# Reading a nanobody interface with a beta-lactamase, mutation by mutation

Our target is a beta-lactamase from Pedobacter: MHYLFSFLLCLSSLVSFSQNPKIKIKHLTGDLYTYTTYNTYKGAVTDANAVYLVTNKGVVVIDAPWDATQFEPFLDSIQARHHQKVVLAIATHSHGDRAGGLAFFKSKGISTYTSKLTDEILKASKAPRAAHTFANDTTFTVGQYKINTYYAGKGHTKDNLTIWFPKDKVLFGGCLIKSTRATDLGYIAESDLAAWPKSIEKLKQKYPDTKFVVTGHDAWGNRESLAYTQKLLREKK

Our starting nanobody, numbered sequentially rather than by an antibody scheme, is: QLQLVESGGGLVQAGGSMRLSCAASRNIRNYDMGWHRQAPGKQRELVAKIAGDIIILADSVKGRFTISRDNTKNTVYLQMNSLKVEDTAVYYCAADYYGLPNYYWGQGTQVTVSS

In silico complex, binder last:
């Protein structure tokens, strides 16, 4: 005996999606540039900052665009501005605003890297992985530049890396470091709030001559954001 | 297809030097070439890599180890100076084609640094 379930007609509503702003590229200092992409997070358009370095042997990209519609425009902009190809991409942790573009970069023949810890997280979550891994603290030499990866410890996530550019004294803090305009810590569900201030203290001691700190989100500036992030952490309890 | 054979490992005193060689069975011009190591009870880790004009060097060996390649001999070298006991490991030559997920590995050569 078969039971028939009546199915009510469900009229699909037209969903209007707001368009995110296009990628913005700004000169930082020397051969370093910031690029900012946007995505919707908890109902609000939110920025994500990243950097690239122009070398005489190609462009090094730190992190990837958060907005997939900006993947091709990003590479086209680099080619148009600098007449060079991206040769290396490093993602600083497993979240989508950092590692979400790894598959796209691989599809373009770009050499992609993460730390081994980030790779393990991506593998466990079945997310696209970089082609290669490195030890937490590693030096990349590309043309005339050295680029240092450094794992200061847990903070925003357990795998968050920073990138140091010694020639220009620039620290890419990523999501470990909050903008001085930030009023809260943002997404902390994967954070280690106890370890985070100590990780920042290690950064301050390792790079005492930092001129600029690029934060993962919002306006970036000088090294003030290091102490400011520690202040936000002390106030969050 | 691509075969890699390491040589040059052995026993050395701390503070000493050693040169590892990795002979490839064919032209390596289009491959990124590197050295990984695995110490007892530890995971294999990247030590040094040469990828076109890019050099990648673990900070634990920076200033002590140098990677180089001789494309006319299809050979990659790892010069290891100021060796420490913690450098004791099996050292593996690795090759990958740009953007491919698969690595070619040698069988490894033991390096033992005695105090």
């Amino acid at each position: 005996m078969h039971y028939l379930f009546s199915f009510l007609l469900c009229l699909s509503s037209l969903v209007s999606f707001s368009q995110n702003p296009k990628i913005k590229i700004k000169h930082l200092t020397g051969d370093l540039y910031t690029y900012t992409t946007y995505n919707t997070y908890k109902g609000a358009v939110t920025d994500a900052n990243a950097v690239y370095l122009v070398t005489n042997k190609g462009v090094v990209v730190i992190d990837a665009p958060w907005d997939a519609t900006q993947f091709e425009p990003f590479l086209d902009s680099i080619q148009a501005r600098h007449h060079q190809k991206v040769v290396l991409a490093i993602a600083t942790h497993s979240h989508g605003d950092r590692a979400g573009g790894l598959a796209f970069f691989k599809s373009k023949g770009i050499s992609t890297y993460t730390s081994k810890l980030t790779d393990e997280i991506l593998k466990a979550s079945k997310a696209p992985r970089a082609a290669h891994t490195f030890a937490n603290d590693t030096t990349f030499t590309v043309g005339q530049y050295k680029i240092n990866t450094y794992y200061a410890g847990k903070g925003h996530t357990k795998d968050n890396l920073t990138i140091w550019f010694p020639k220009d004294k620039v620290l890419f803090g990523g999501c470990l470091i909050k903008s001085t305009r930030a009023t809260d810590l943002g997404y902390i569900a994967e954070s280690d709030l106890a370890a985070w201030p100590k990780s920042i203290e290690k950064l301050k001691q390792k790079y005492p001559d930092t001129k600029f700190v690029v934060t993962g989100h919002d306006a970036w500036g000088n090294r003030e954001s290091l102490a400011y992030t520690q202040k936000l952490l002390r106030e969050k309890k | 297809q691509l075969q890699l054979v390491e040589s040059g490992g052995g026993l050395v005193q701390a503070g000493g030097s050693m040169r590892l060689s990795c002979a490839a069975s064919r032209n390596i011009r289009n491959y990124d070439m590197g050295w990984h190591r695995q110490a007892p009870g530890k995971q294999r880790e990247l030590v040094a890599k040469i990828a076109g004009d890019i050099i990648i060097l673990a900070d634990s060996v920076k200033g002590r180890f140098t990677i180089s390649r001789d494309n006319t001999k299809n050979t990659v070298y790892l010069q290891m100076n100021s060796l420490k006991v913690e450098d004791t490991a099996v050292y593996y030559c690795a090759a990958d084609y740009y953007g491919l997920p698969n690595y070619y590995w040698g069988q490894g050569t033991q390096v033992t640094v005695s105090s």

Every complex we discuss is a computed model, and every outcome is a prediction rather than a measurement.

## I55L

We begin in the binder's CDR2, changing Ile55 to leucine. Ile55 makes a backbone-to-backbone hydrogen bond with target Thr141.

The mutation is predicted to be beneficial, and we carry it forward. Leu55 keeps the bond and also rests against Thr141. Moving the side chain's branch farther from the backbone may let it fit the threonine more closely.

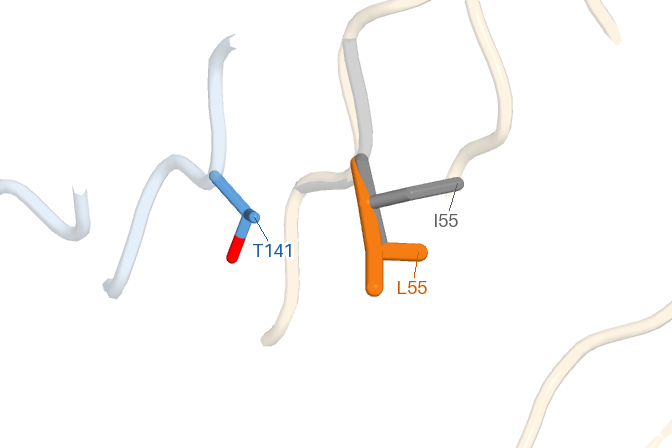
I55L beside target Thr141, with the old side chain in gray, the new one in orange and the target in blue. Each close-up shows one of several predicted models, with close polar atoms joined by dashes; only those that persist from model to model count as bonds in the text.

## L57I/D96N

Next comes L57I/D96N. Binder Leu57 pairs its backbone with that of target Thr139, while Asp96, in CDR3, lies against target His132.

This mutant ranks better and becomes the best design so far. Ile57 preserves the backbone bond, Asn96 only grazes His132, and binder Lys49 loses its hydrogen bond to that histidine. These contacts do not explain the gain, and we cannot credit either mutation alone.

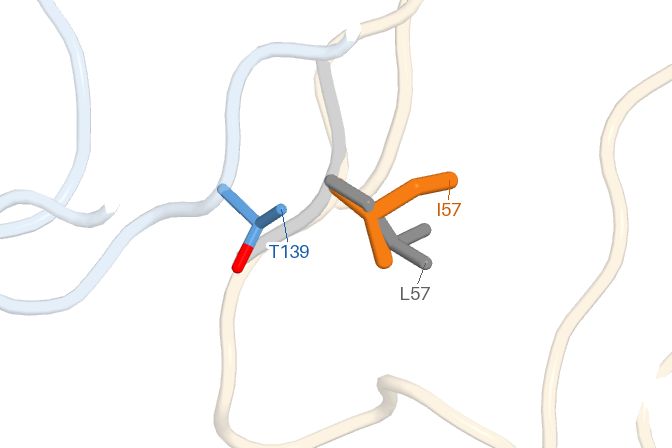
L57I beside target Thr139.

## A51W

Now we replace Ala51, a CDR2 residue that just brushes target Tyr113, with tryptophan.

The mutant ranks far worse than the best design so far, so alanine stays. The model finds no reliable placement for the binder. Plausibly, a large indole ring cannot fit where a methyl group sat.

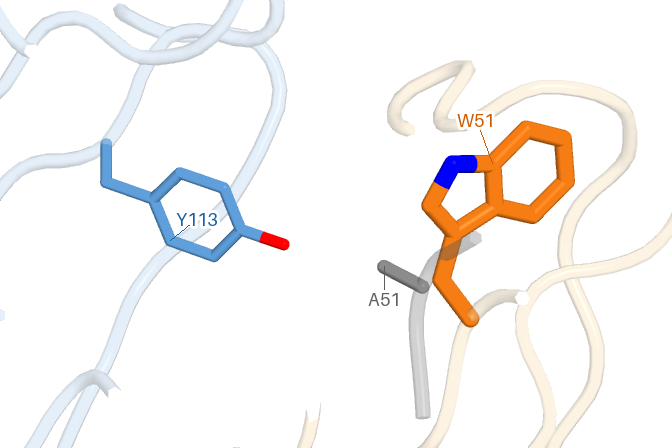
A51W laid onto the earlier design's pose, near target Tyr113.

## K49L/L55F

K49L/L55F changes two CDR2 residues. Lys49 donates a hydrogen bond to target Tyr113, and Leu55 bonds to the backbone of target Thr141.

The pair underperforms badly in silico and is dropped. Phe55 retains the backbone bond, but Leu49 has no polar side-chain group and hardly reaches Tyr113. The lost hydrogen bond is a likely cost, although the phenylalanine could contribute.

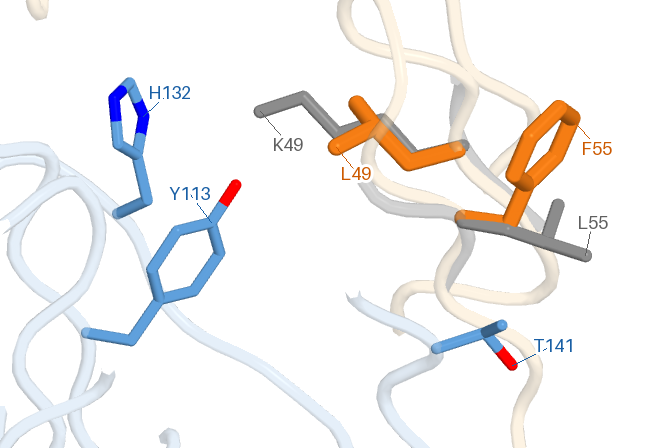
K49L/L55F with target Tyr113, His132 and Thr141.

## R29I/I57Y

Consider R29I/I57Y. Arg29, in CDR1, has no lasting contact with the target, whereas binder Ile57 holds the backbone bond to target Thr139.

The combination is predicted to be strongly deleterious, and we set it aside. With no trustworthy complex to inspect, we can only guess: tyrosine may crowd the paired backbones, or losing arginine may alter CDR1.

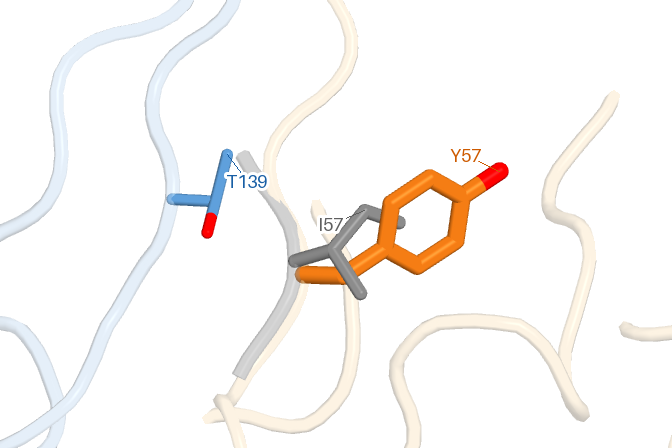
I57Y laid onto the earlier design's pose, near target Thr139.

## L100G/P101G

Turning to CDR3, we try L100G/P101G. Leu100 lightly touches target His132, and Pro101 sits against target Ala131.

By the score, this mutant is far inferior, so both residues stay. Its position on the target is uncertain. Adjacent glycines remove nonpolar surface and give a backbone much more freedom, so the loop may no longer hold its shape.

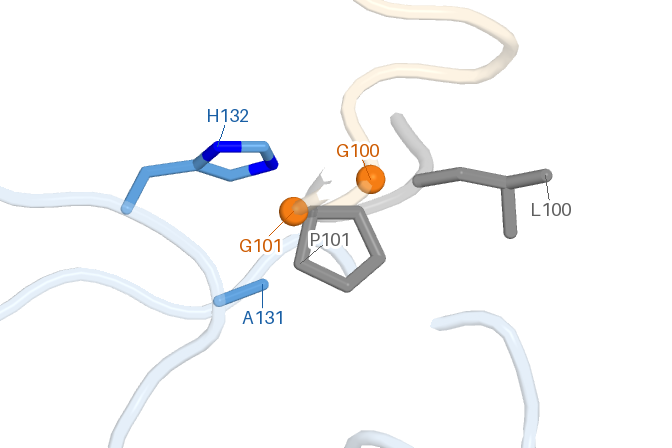
L100G/P101G laid onto the earlier design's pose, near target Ala131 and His132.

## I57N

What happens if binder Ile57, backbone partner of target Thr139, becomes a polar asparagine?

The mutation is predicted to be neutral, and we keep isoleucine. Asn57 makes the same backbone bond. This suggests that the position works mainly through its main chain and does not require a hydrophobic side chain.

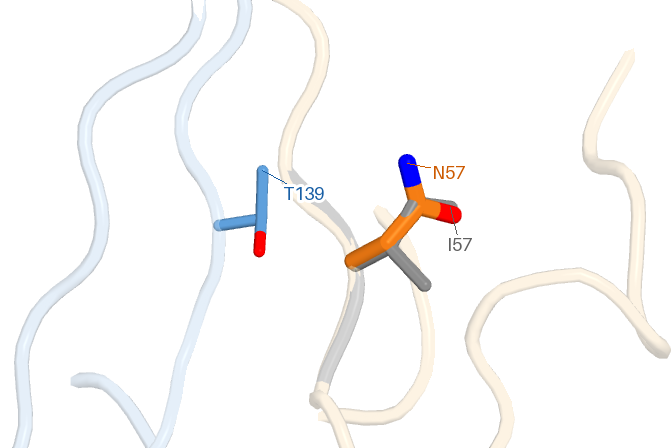
I57N beside target Thr139.

## I57L/L100G

I57L/L100G revisits two binder positions. Ile57 bonds to the backbone of target Thr139, and Leu100 skims target His132.

This mutant ranks far worse and is discarded, with no dependable pose. Leucine at 57 supported the backbone bond in earlier designs, so suspicion falls on L100G, though we have not isolated it. Leu100 may matter more for shaping CDR3 than for touching the target.

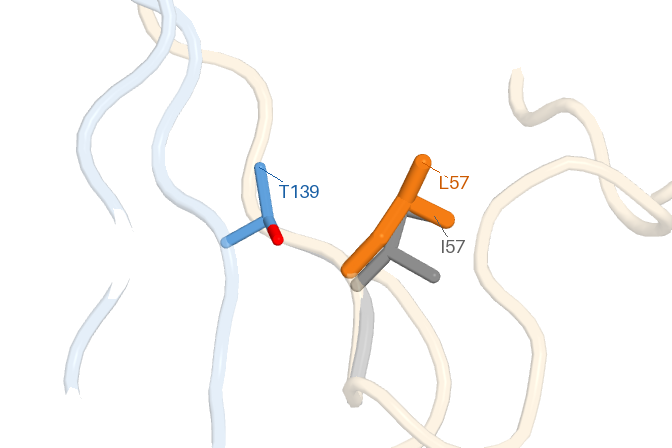
I57L beside target Thr139.

## L55Y/Y98H

Now take L55Y/Y98H. Binder Leu55 has its backbone bond to target Thr141, while Tyr98, in CDR3, makes no consistent target contact.

The mutant outperforms the best design so far in silico and takes its place. Tyr55 keeps the backbone bond, and His98 comes just within reach of target Ser111. Tyrosine generally suits an extended strand, which might help, but the contacts change too little to explain the result or divide the credit.

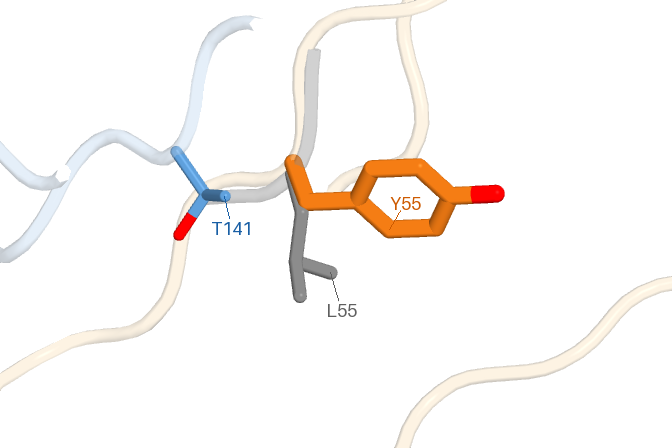
L55Y beside target Thr141.

## Y55Q/L100V

From that design we make Y55Q/L100V. Binder Tyr55 pairs with the backbone of target Thr141, and Leu100 has a glancing contact with target His132.

The prediction is strongly deleterious, and neither mutation is kept. Gln55 still makes the backbone bond, while Val100 has no persistent target contact. That bond alone is evidently not enough. Position 55 may prefer a less polar side chain, or the shorter valine may support CDR3 less well.

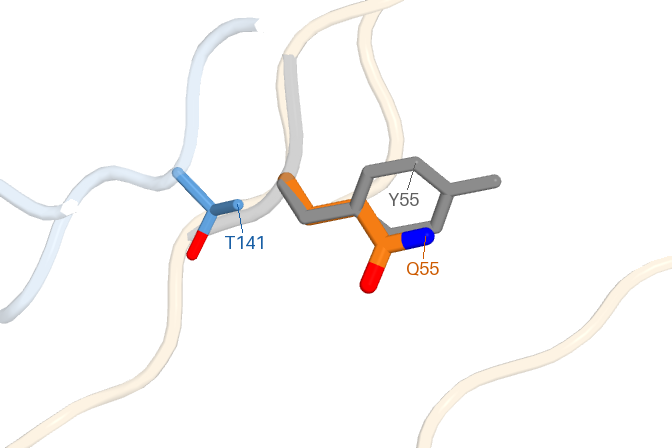
Y55Q beside target Thr141.

## K49H/I57P

Back in CDR2, we test K49H/I57P. Lys49 hydrogen-bonds to target Tyr113, and Ile57 to the backbone of target Thr139.

The pair underperforms by a wide margin, and we leave it behind. The model cannot settle on a bound arrangement. Proline lacks an amide hydrogen and restricts the backbone, so it probably disrupts strand pairing. Histidine may also be too short to replace the lysine.

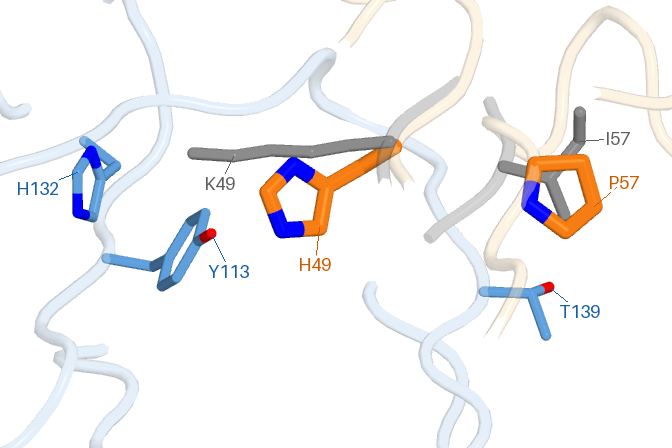
K49H/I57P laid onto the earlier design's pose, near target Tyr113, His132 and Thr139.

## N96Y/Y103L

N96Y/Y103L alters the binder's side chains around target His132. Asn96 scarcely meets that histidine, while Tyr103 both lies against it and hydrogen-bonds to it.

This mutant is far inferior by the score and is not retained. Tyr96 now presses against His132, but Leu103 has no stable contact, and binder Pro101 loses its packing against target Ala131. A ring at 96 apparently cannot stand in for the one at 103, and the loop may have shifted.

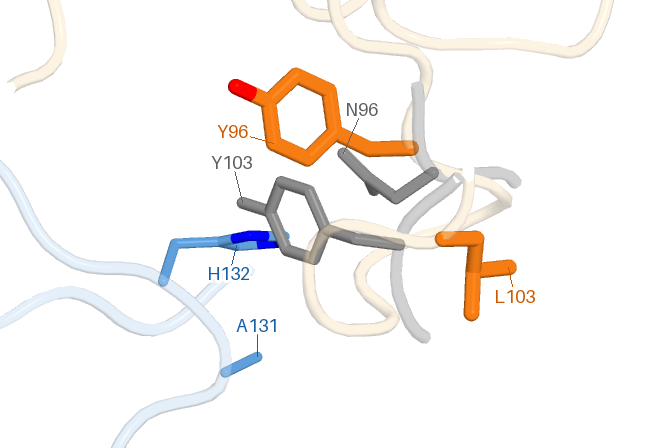
N96Y/Y103L with target Ala131 and His132.

## N96Q/P101W

With N96Q/P101W, we enlarge two CDR3 residues. Asn96 is in marginal contact with target His132, and Pro101 rests on target Ala131.

The mutant ranks far worse, so the best design so far stands. Yet Gln96 hydrogen-bonds to His132, and Trp101 spreads over target Lys106, Arg129, Ala130 and Ala131. Binder Arg44 also gains a backbone hydrogen bond to target Lys116. The added contacts do not explain the decline; perhaps losing proline's rigidity costs more than they repay.

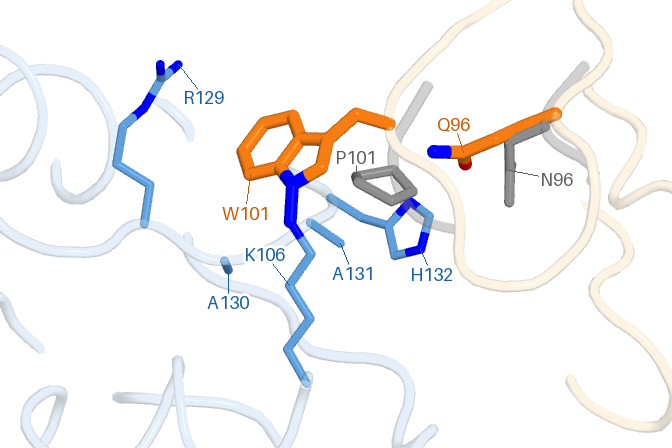
N96Q/P101W with target Lys106, Arg129, Ala130, Ala131 and His132.

## Y103F

Y103F removes just the hydroxyl from binder Tyr103, which packs against target His132 and hydrogen-bonds to it.

The mutation is predicted to be deleterious, and tyrosine stays. Phe103 keeps the packing but loses the hydrogen bond. Since this is the only mutation, we can reasonably infer that the hydroxyl contributes to predicted binding.

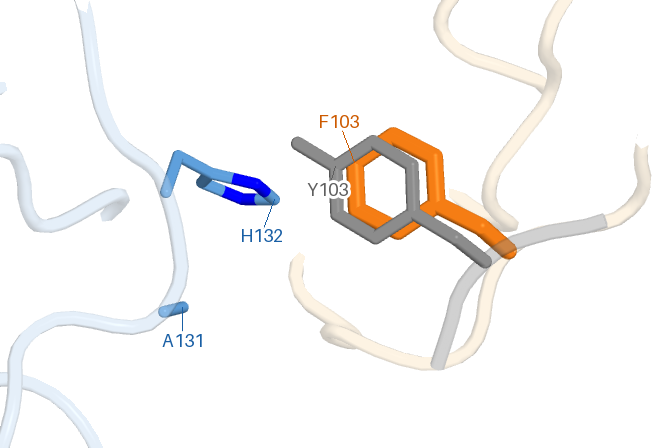
Y103F with target Ala131 and His132.

## I55Y/L57I/D96N/Y98H

The best design overall is the one reached with L55Y/Y98H. It differs from the start by I55Y/L57I/D96N/Y98H, ranks far better, and has a confidently modeled interface.

Its sequence is: QLQLVESGGGLVQAGGSMRLSCAASRNIRNYDMGWHRQAPGKQRELVAKIAGDIYIIADSVKGRFTISRDNTKNTVYLQMNSLKVEDTAVYYCAANYHGLPNYYWGQGTQVTVSS

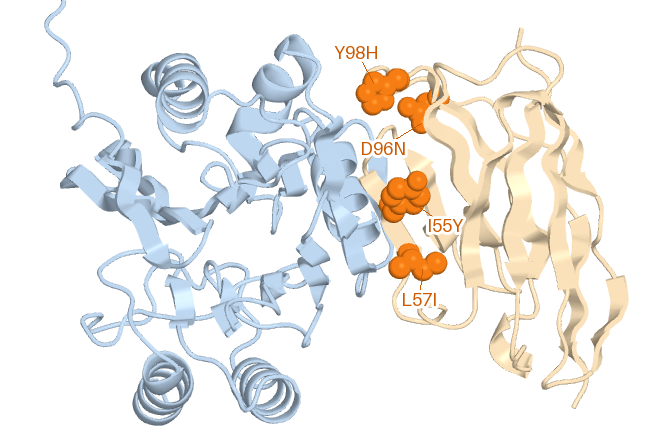
The whole final complex, with the target in pale blue, the binder in pale orange and the side chains that differ from the start as orange spheres.

So what does this target want from a binder? The predictions favor backbone pairing along an exposed strand, with binder residues 55, 57 and 59 meeting target Thr141, Thr139 and Asp137. At 55, leucine ranks above isoleucine, and tyrosine appears in the best design. At 57, isoleucine and asparagine do about equally well.

Around that strand, the model places nonpolar side chains on largely nonpolar surface: binder Ile54 on target Val87, Leu88 and Val142, Ile56 on target Tyr113 and Phe140, and Leu46 on target Phe134. Binder Gln43 and Lys62 add hydrogen bonds to target Glu120 and Thr139, respectively. None of these binder positions is varied here.

The predictions also favor a long hydrogen-bond donor at binder 49 for target Tyr113, a small residue at 51, an intact Leu100 and Pro101, and, most clearly, tyrosine at 103 for target His132. They argue against tryptophan at 51 and, on the weaker evidence of paired mutations, against proline or tyrosine at 57, glycine at 100, and larger side chains at 96 and 101, even when these add contacts.